How does a nanobody grip a site where greasy side chains lie among acidic groups and exposed backbone? That is the problem posed by the C-terminal helix and neighbouring loops of this 5'(3')-deoxyribonucleotidase from Pseudomonadota. Every structure and outcome here comes from computational prediction, with nothing measured in an assay.

The target sequence is: MLTVFIDMDDVLCDYSSKIKVHKQKNPDNAFPQSVPGFFRSLEPMDGALAAVELLRKNTNVEVYILTAPSTKNPLSYTEKRLWVEDKFGYEMTHNLIICSHKGLLKGDILIDDHASGRGQEFFEGKLIQFGNEEYPNWEAVLMSLPI

The starting nanobody, our first lead, is: EVQLVESGGGLVQPGGSLRLSCAASGFTDDGPYVIHWVRRAPGKGEELVARIKPSIGLTYYADSVKGRFTISADISKNTAYLQMNSLRVEDTAVYYCARTDVYSSKARRISYFDHWGQGTLVTVSS

Predicted structure:
Amino acid sequence: MLTVFIDMDDVLCDYSSKIKVHKQKNPDNAFPQSVPGFFRSLEPMDGALAAVELLRKNTNVEVYILTAPSTKNPLSYTEKRLWVEDKFGYEMTHNLIICSHKGLLKGDILIDDHASGRGQEFFEGKLIQFGNEEYPNWEAVLMSLPI
Amino acid sequence: EVQLVESGGGLVQPGGSLRLSCAASGFTDDGPYVIHWVRRAPGKGEELVARIKPSIGLTYYADSVKGRFTISADISKNTAYLQMNSLRVEDTAVYYCARTDVYSSKARRISYFDHWGQGTLVTVSS
Repeated sequence: MLTVFIDMDDVLCDYSSKIKVHKQKNPDNAFPQSVPGFFRSLEPMDGALAAVELLRKNTNVEVYILTAPSTKNPLSYTEKRLWVEDKFGYEMTHNLIICSHKGLLKGDILIDDHASGRGQEFFEGKLIQFGNEEYPNWEAVLMSLPI
Repeated sequence: EVQLVESGGGLVQPGGSLRLSCAASGFTDDGPYVIHWVRRAPGKGEELVARIKPSIGLTYYADSVKGRFTISADISKNTAYLQMNSLRVEDTAVYYCARTDVYSSKARRISYFDHWGQGTLVTVSS
């Protein structure tokens, strides 16, 4: 059984583009991610929905979503939960982990766009850094997985 | 002893079609792997053309061949195929198949592919 943790922001959903759009429209707001509806309205990253569904169908793989909350926005907890249900259905919400410290989780693979900052550097499995030269997109990630 | 053997190359007119095969033998580990097609045109470096991960059916195509080439695999025959349609003069090259076992962290770099065939020549000329 391969245990795979997948980050949300800039891995499954396009946080960075939404931030840029909000800052262009409202440059005085330093924290667009605190606006109600921000997290629930994020668009999926290219290939993310198909990748998660492919992994969930594999009986040798257990998929969890592991995401840090925006602690200054109490709605981020609820909206991330709702986003997972909206895109993947109710059953996937049982595999959602909202935690600020990624290194506390035990598993085989962590797919995250950051290598540090939320405890990723302490994760004992393999870190796949999403969006770098080696793993620029979901096609590259899926090609590299031991499945 | 592991081998990859390409076949199906030849001379074809522009607009024509060829089907390349890559037959694998001697592999005793049935773990996941990726099959690549790489081409080397005269006077040019190596170009990744297409790849497939047969265990999950995932494919990739270079922009230069999208819509014209189709990669496929028959796991039971240990064979990968490259269907090349609408061939152009610039497709003239020696085509190599290569295999990467997935546990290699450098599987996407051509210089790190684990096993290579000897190549099959494709010539497209009018």

Numbering runs sequentially along each chain, and all mutations are in the binder.

Binder Ser55 hydrogen-bonds to the backbone of target Ile147, Val102 rests against target Ser144 and Leu145, and Ser105 grazes target Glu134 and Tyr135. Does combining Ser55Thr, Val102Glu and Ser105Thr improve binding?

No, predicted binding is worse, and the starting design remains the current lead. The mutant cannot be placed reliably. A new carboxylate near an acidic surface may be unwelcome, but the three effects cannot be separated.

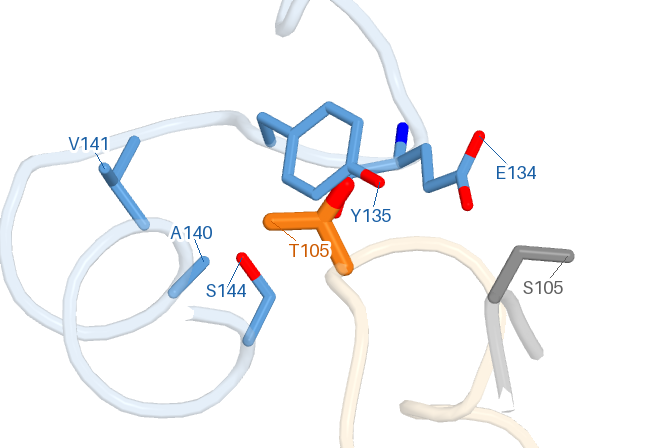
Ser105Thr is overlaid on the earlier pose near target Glu134 and Tyr135, with the old side chain gray, the new one orange and target residues blue. Dashes in these pictures mark polar contacts in a single prediction; the text goes by what most predictions agree on, which may be fewer bonds.

Binder Leu58, in CDR2, lies against target Leu142 and Met143. What happens to binding with Leu58Met?

Predicted binding decreases, so leucine stays. No dependable pose emerges, but branched leucine may fit this helix better than the longer, more flexible methionine.

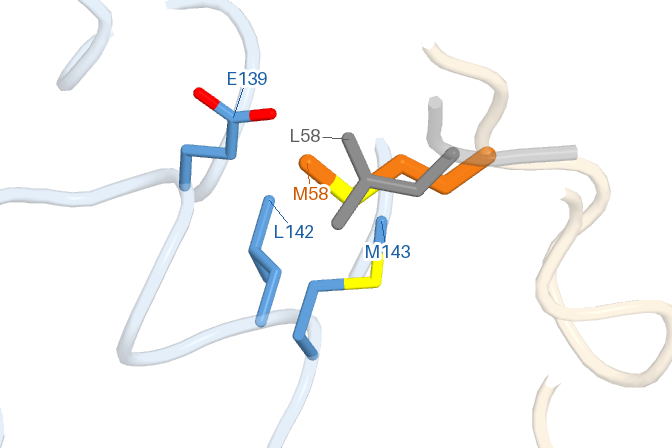
Leu58Met is shown beside target Glu139, Leu142 and Met143.

Binder Val34 touches target Met143, Ile56 meets target Leu54 and Ile147, and Val102 meets target Ser144 and Leu145. Is combining Val34Met, Ile56Leu and Val102Tyr enhancing, neutral or detrimental?

It is detrimental to predicted affinity and is dropped. The pose is unresolved. Larger or differently branched side chains may fit poorly, though none can be blamed individually.

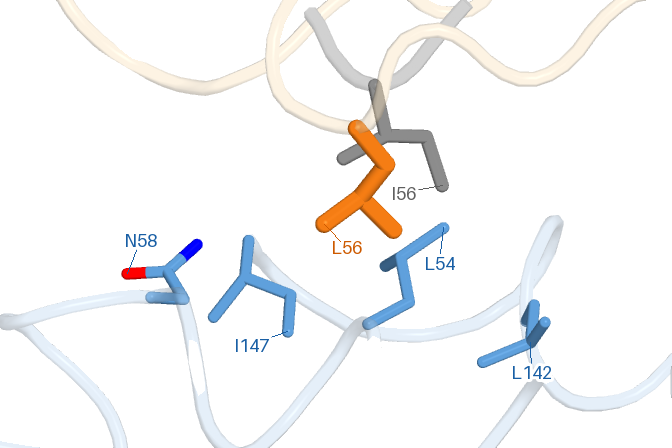
Ile56Leu is shown near target Leu54, Leu142 and Ile147.

Binder Arg51 forms a salt bridge with target Glu139 and, like Leu58, touches target Met143. Binder Arg108 hydrogen-bonds to the backbone of target Glu134 and leans on Pro136 and Ala140. Do Arg51Asn, Leu58Asn and Arg108Gln together improve binding?

No, predicted binding is far worse, and the current lead stands. The pose is uncertain, but these mutations remove positive charge facing an acidic region and make a hydrophobic contact polar, either of which could contribute.

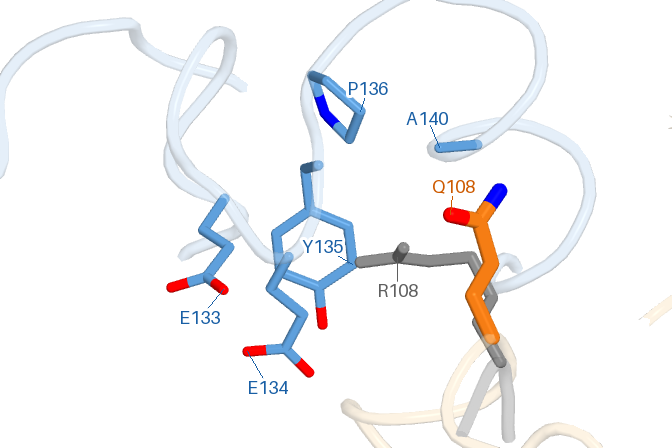
Arg108Gln is shown near target Glu134, Pro136 and Ala140.

Binder Thr59 brushes target Met143, Ser105 grazes target Glu134 and Tyr135, and Lys106 has no lasting contact. What happens with Thr59Tyr, Ser105Gly and Lys106Ser?

Predicted binding increases greatly, and this mutant becomes the current lead. Tyr59 only skims target Glu139 and Met143, while Gly105 and Ser106 have no regular partners. Elsewhere, binder Ser104 reaches target Pro146, and binder Arg108 meets target Gly107 and Asp108. CDR3 may settle differently, but the mutated residues' own contacts do not explain the gain.

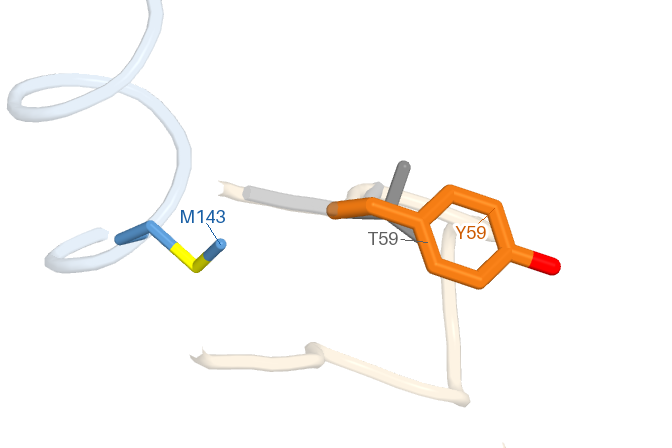
Thr59Tyr is shown beside target Met143.

In CDR3, Tyr103 grazes target Pro146, Arg108 forms a salt bridge with target Asp108, and Tyr112 lies against target Lys126 and Ser144, hydrogen-bonding to the latter's backbone. How would you classify Tyr103Gly, Arg108Tyr and Tyr112Ser together?

They enhance predicted affinity and are all carried forward. The pose shifts, with Tyr108 resting on target Pro136 and Ala140, while Gly103 and Ser112 make no consistent contact. Binder Val102 gains target Ser144, Ala107 gains target Met143, and Arg109 pairs with target Glu133, although binder Ser104 and Ile110 lose contacts. The benefit may come from the loop's overall reseating.

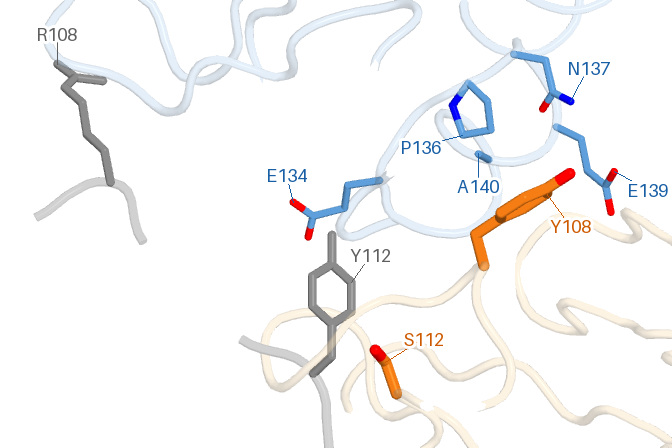
Arg108Tyr and Tyr112Ser are shown with the old binder overlaid on the new pose and target Glu134, Pro136 and Ala140 drawn.

Binder Val34, in CDR1, still sits against target Met143. Does Val34Asp improve binding?

No, predicted binding is far worse, so valine stays. No trustworthy pose results. Burying a carboxylate against methionine would probably cost hydration with little in return.

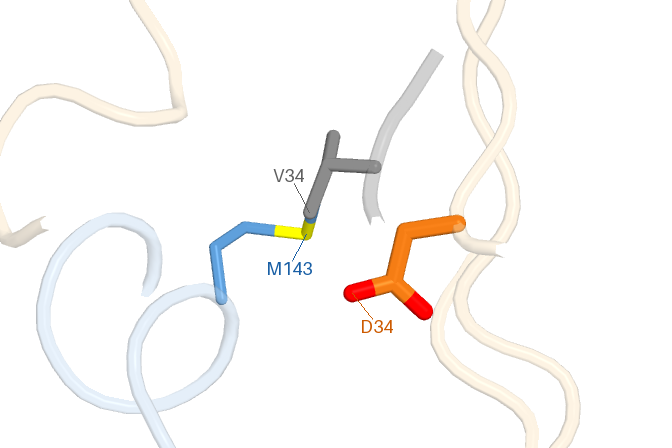
Val34Asp is shown beside target Met143.

Binder Tyr108 covers target Pro136 and Ala140. What happens to binding with Tyr108Ile?

Predicted binding increases, and this mutant becomes the current lead. Ile108 keeps both partners and adds target Met143. Binder Lys53 gains a hydrogen bond to the backbone of target Ile147, and the binder's Ser106 backbone gains one to target Tyr135. A compact hydrophobe seems to suit this patch, perhaps letting its neighbours settle closer.

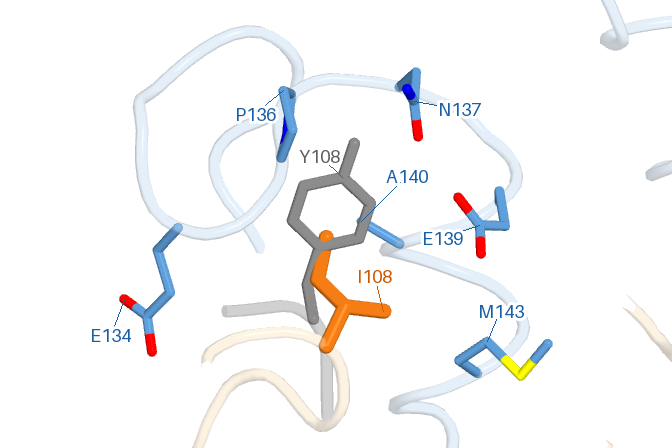
Tyr108Ile is shown near target Pro136, Ala140 and Met143.

Binder Ser106 now nestles against target Glu134 and Tyr135, hydrogen-bonding to both. Is Ser106Arg enhancing, neutral or detrimental?

It is detrimental to predicted affinity and is set aside. Arg106 trades those contacts for a backbone-to-backbone hydrogen bond with target Ser144, while binder Ala107 moves toward target Glu134 and Tyr135 and loses Met143. Despite the nearby acid, arginine appears too large to preserve the loop's arrangement.

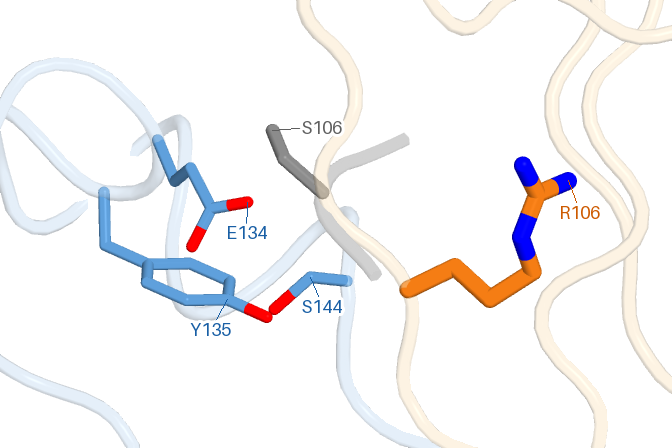
Ser106Arg is shown with target Glu134, Tyr135 and Ser144.

Binder Tyr59 skims target Met143, the Ser104 backbone hydrogen-bonds to target Lys126, and Gly105 lightly touches target Lys126, Glu134, Tyr135 and Ser144. Do Tyr59Arg, Ser104Leu and Gly105Phe together improve binding?

No, predicted binding is worse, and the current lead is kept. Arg59 remains peripheral and Leu104 finds no steady partner, while Phe105 presses on target Ile109, Lys126 and Pro146. Hydrogen bonds from binder Lys53 to target Ile147 and from binder Ser106 to target Glu134 disappear. The new packing may not repay these losses.

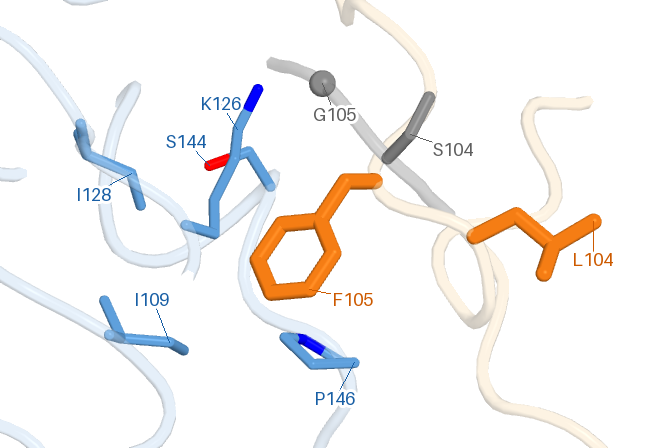
Gly105Phe and Ser104Leu are shown near target Ile109, Lys126 and Pro146, with the old binder overlaid on the new pose.

Binder Ala107 touches target Met143 and Ser144, and its backbone hydrogen-bonds to that serine. What happens with Ala107Pro?

Predicted binding decreases, so alanine stays. Pro107 keeps the packing but loses the hydrogen bond. Backbone bonds from binder Ser104 to target Lys126 and from binder Ser106 to target Tyr135 also go. Proline lacks an amide hydrogen and restricts the backbone, which may distort the loop.

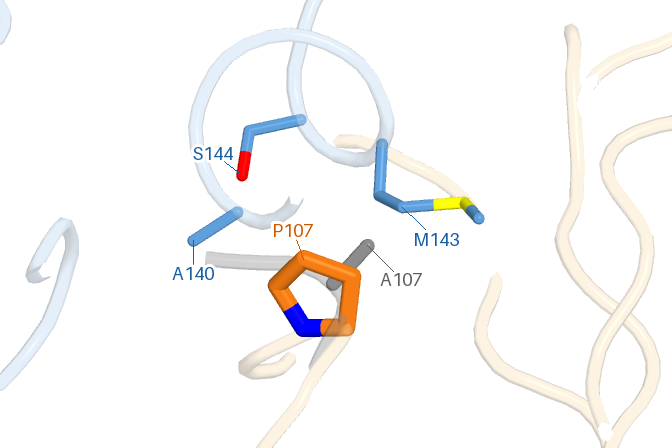
Ala107Pro is shown near target Ala140, Met143 and Ser144.

Take the same alanine, with its contacts to target Met143 and Ser144. How would you classify Ala107Val?

It is roughly neutral for predicted affinity and is not adopted. Val107 retains the packing but also loses the bond to target Ser144, and binder Lys53, Ser104 and Ser106 shed hydrogen bonds too. Extra hydrophobic surface may compensate. This suggests that proline's penalty involves more than the missing Ser144 bond.

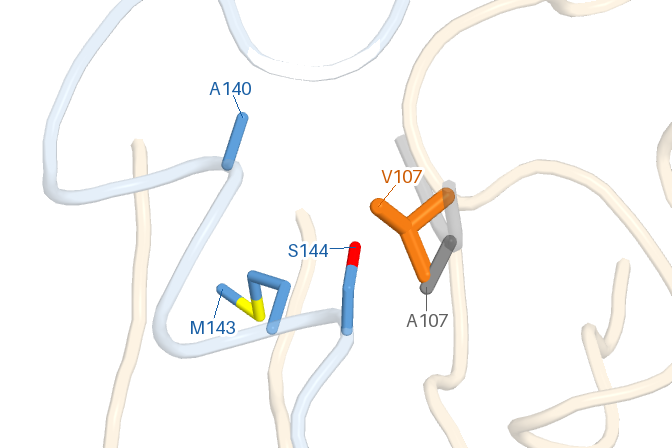
Ala107Val is shown near target Ala140, Met143 and Ser144.

Binder Tyr59, in CDR2, makes glancing contact with target Met143. Does Tyr59Phe improve binding?

No, predicted binding is about the same, and tyrosine stays. Phe59 makes the same slight contact, so the hydroxyl seems to contribute little.

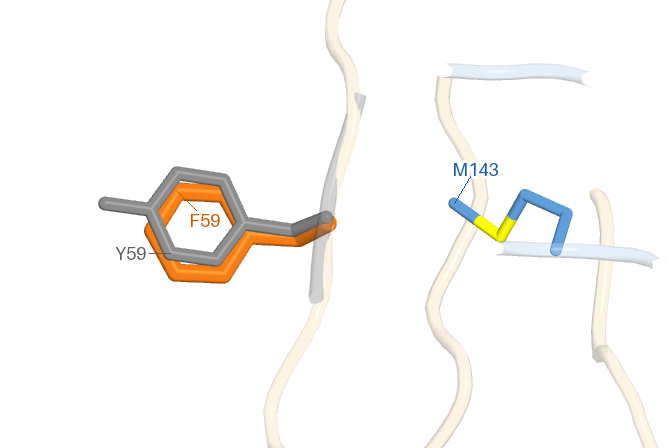
Tyr59Phe is shown beside target Met143.

Binder Ile56, also in CDR2, lies against target Leu54 and Ile147. What happens to binding with Ile56His?

Predicted binding decreases sharply, and isoleucine is retained. His56 keeps target Ile147 but loses Leu54, which binder Leu58 now touches instead. A flat, polar ring is probably a poor match for these aliphatic side chains.

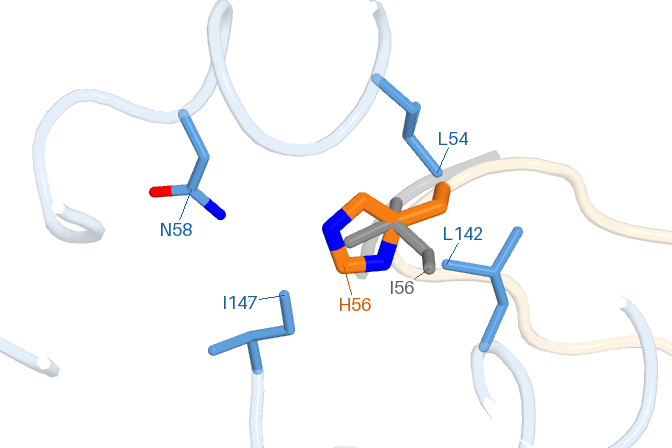
Ile56His is shown near target Leu54, Leu142 and Ile147.

Binder Pro32, in CDR1, rests on target Pro146 and Ile147, Ile56 on target Leu54 and Ile147, and Ala107 on target Met143 and Ser144. Is combining Pro32Leu, Ile56Pro and Ala107Gly enhancing, neutral or detrimental?

It is strongly detrimental to predicted affinity, so the current lead holds. Leu32 and Pro56 keep the same partners, but Gly107 disengages. Binder Lys53 loses its hydrogen bonds to the backbone of target Leu142, Met143 and Ile147, and a new salt bridge from binder Arg109 to target Glu134 apparently cannot compensate. All three mutations alter backbone flexibility, so any could be responsible.

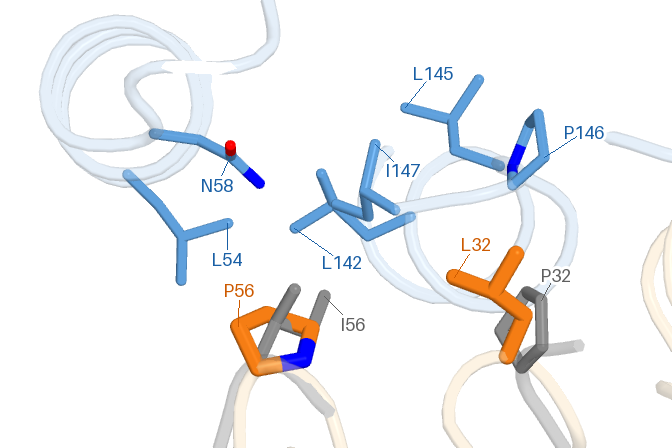
Ile56Pro and Pro32Leu are shown near target Leu54, Pro146 and Ile147.

The best design overall carries Thr59Tyr, Tyr103Gly, Ser105Gly, Lys106Ser, Arg108Ile and Tyr112Ser. Its interface is confidently modelled, and its predicted binding is far better than that of the start.

Its sequence is: EVQLVESGGGLVQPGGSLRLSCAASGFTDDGPYVIHWVRRAPGKGEELVARIKPSIGLYYYADSVKGRFTISADISKNTAYLQMNSLRVEDTAVYYCARTDVGSGSAIRISSFDHWGQGTLVTVSS

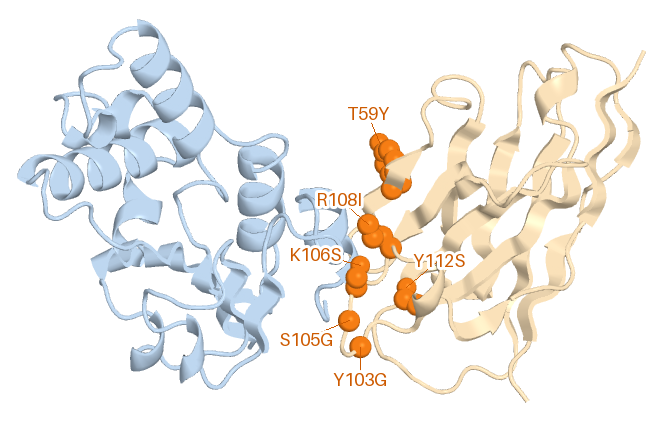
The final complex is shown with the target pale blue, the binder pale orange and side chains that differ from the start as orange spheres.

What, then, does this target want? The predictions favor well-fitted hydrophobes: binder Val34, Leu58 and Ile108 around target Met143, binder Ile56 against target Leu54 and Ile147, and binder Pro32 on the target's last two residues. The favored design adds polar anchors, with binder Arg51 pairing with target Glu139, and binder Lys53 and Ser55 hydrogen-bonding to the target's C-terminal backbone, although none of these is tested alone.

In CDR3, the predictions favor small residues from 103 to 107, with Ser106 against target Glu134 and Tyr135. Position 107 accepts alanine or valine, and CDR2 position 59 accepts tyrosine or phenylalanine. They disfavor charged or polar residues at 34 and 56, methionine at 58, arginine at 106, proline at 107 and, less certainly, bulk at 104 and 105.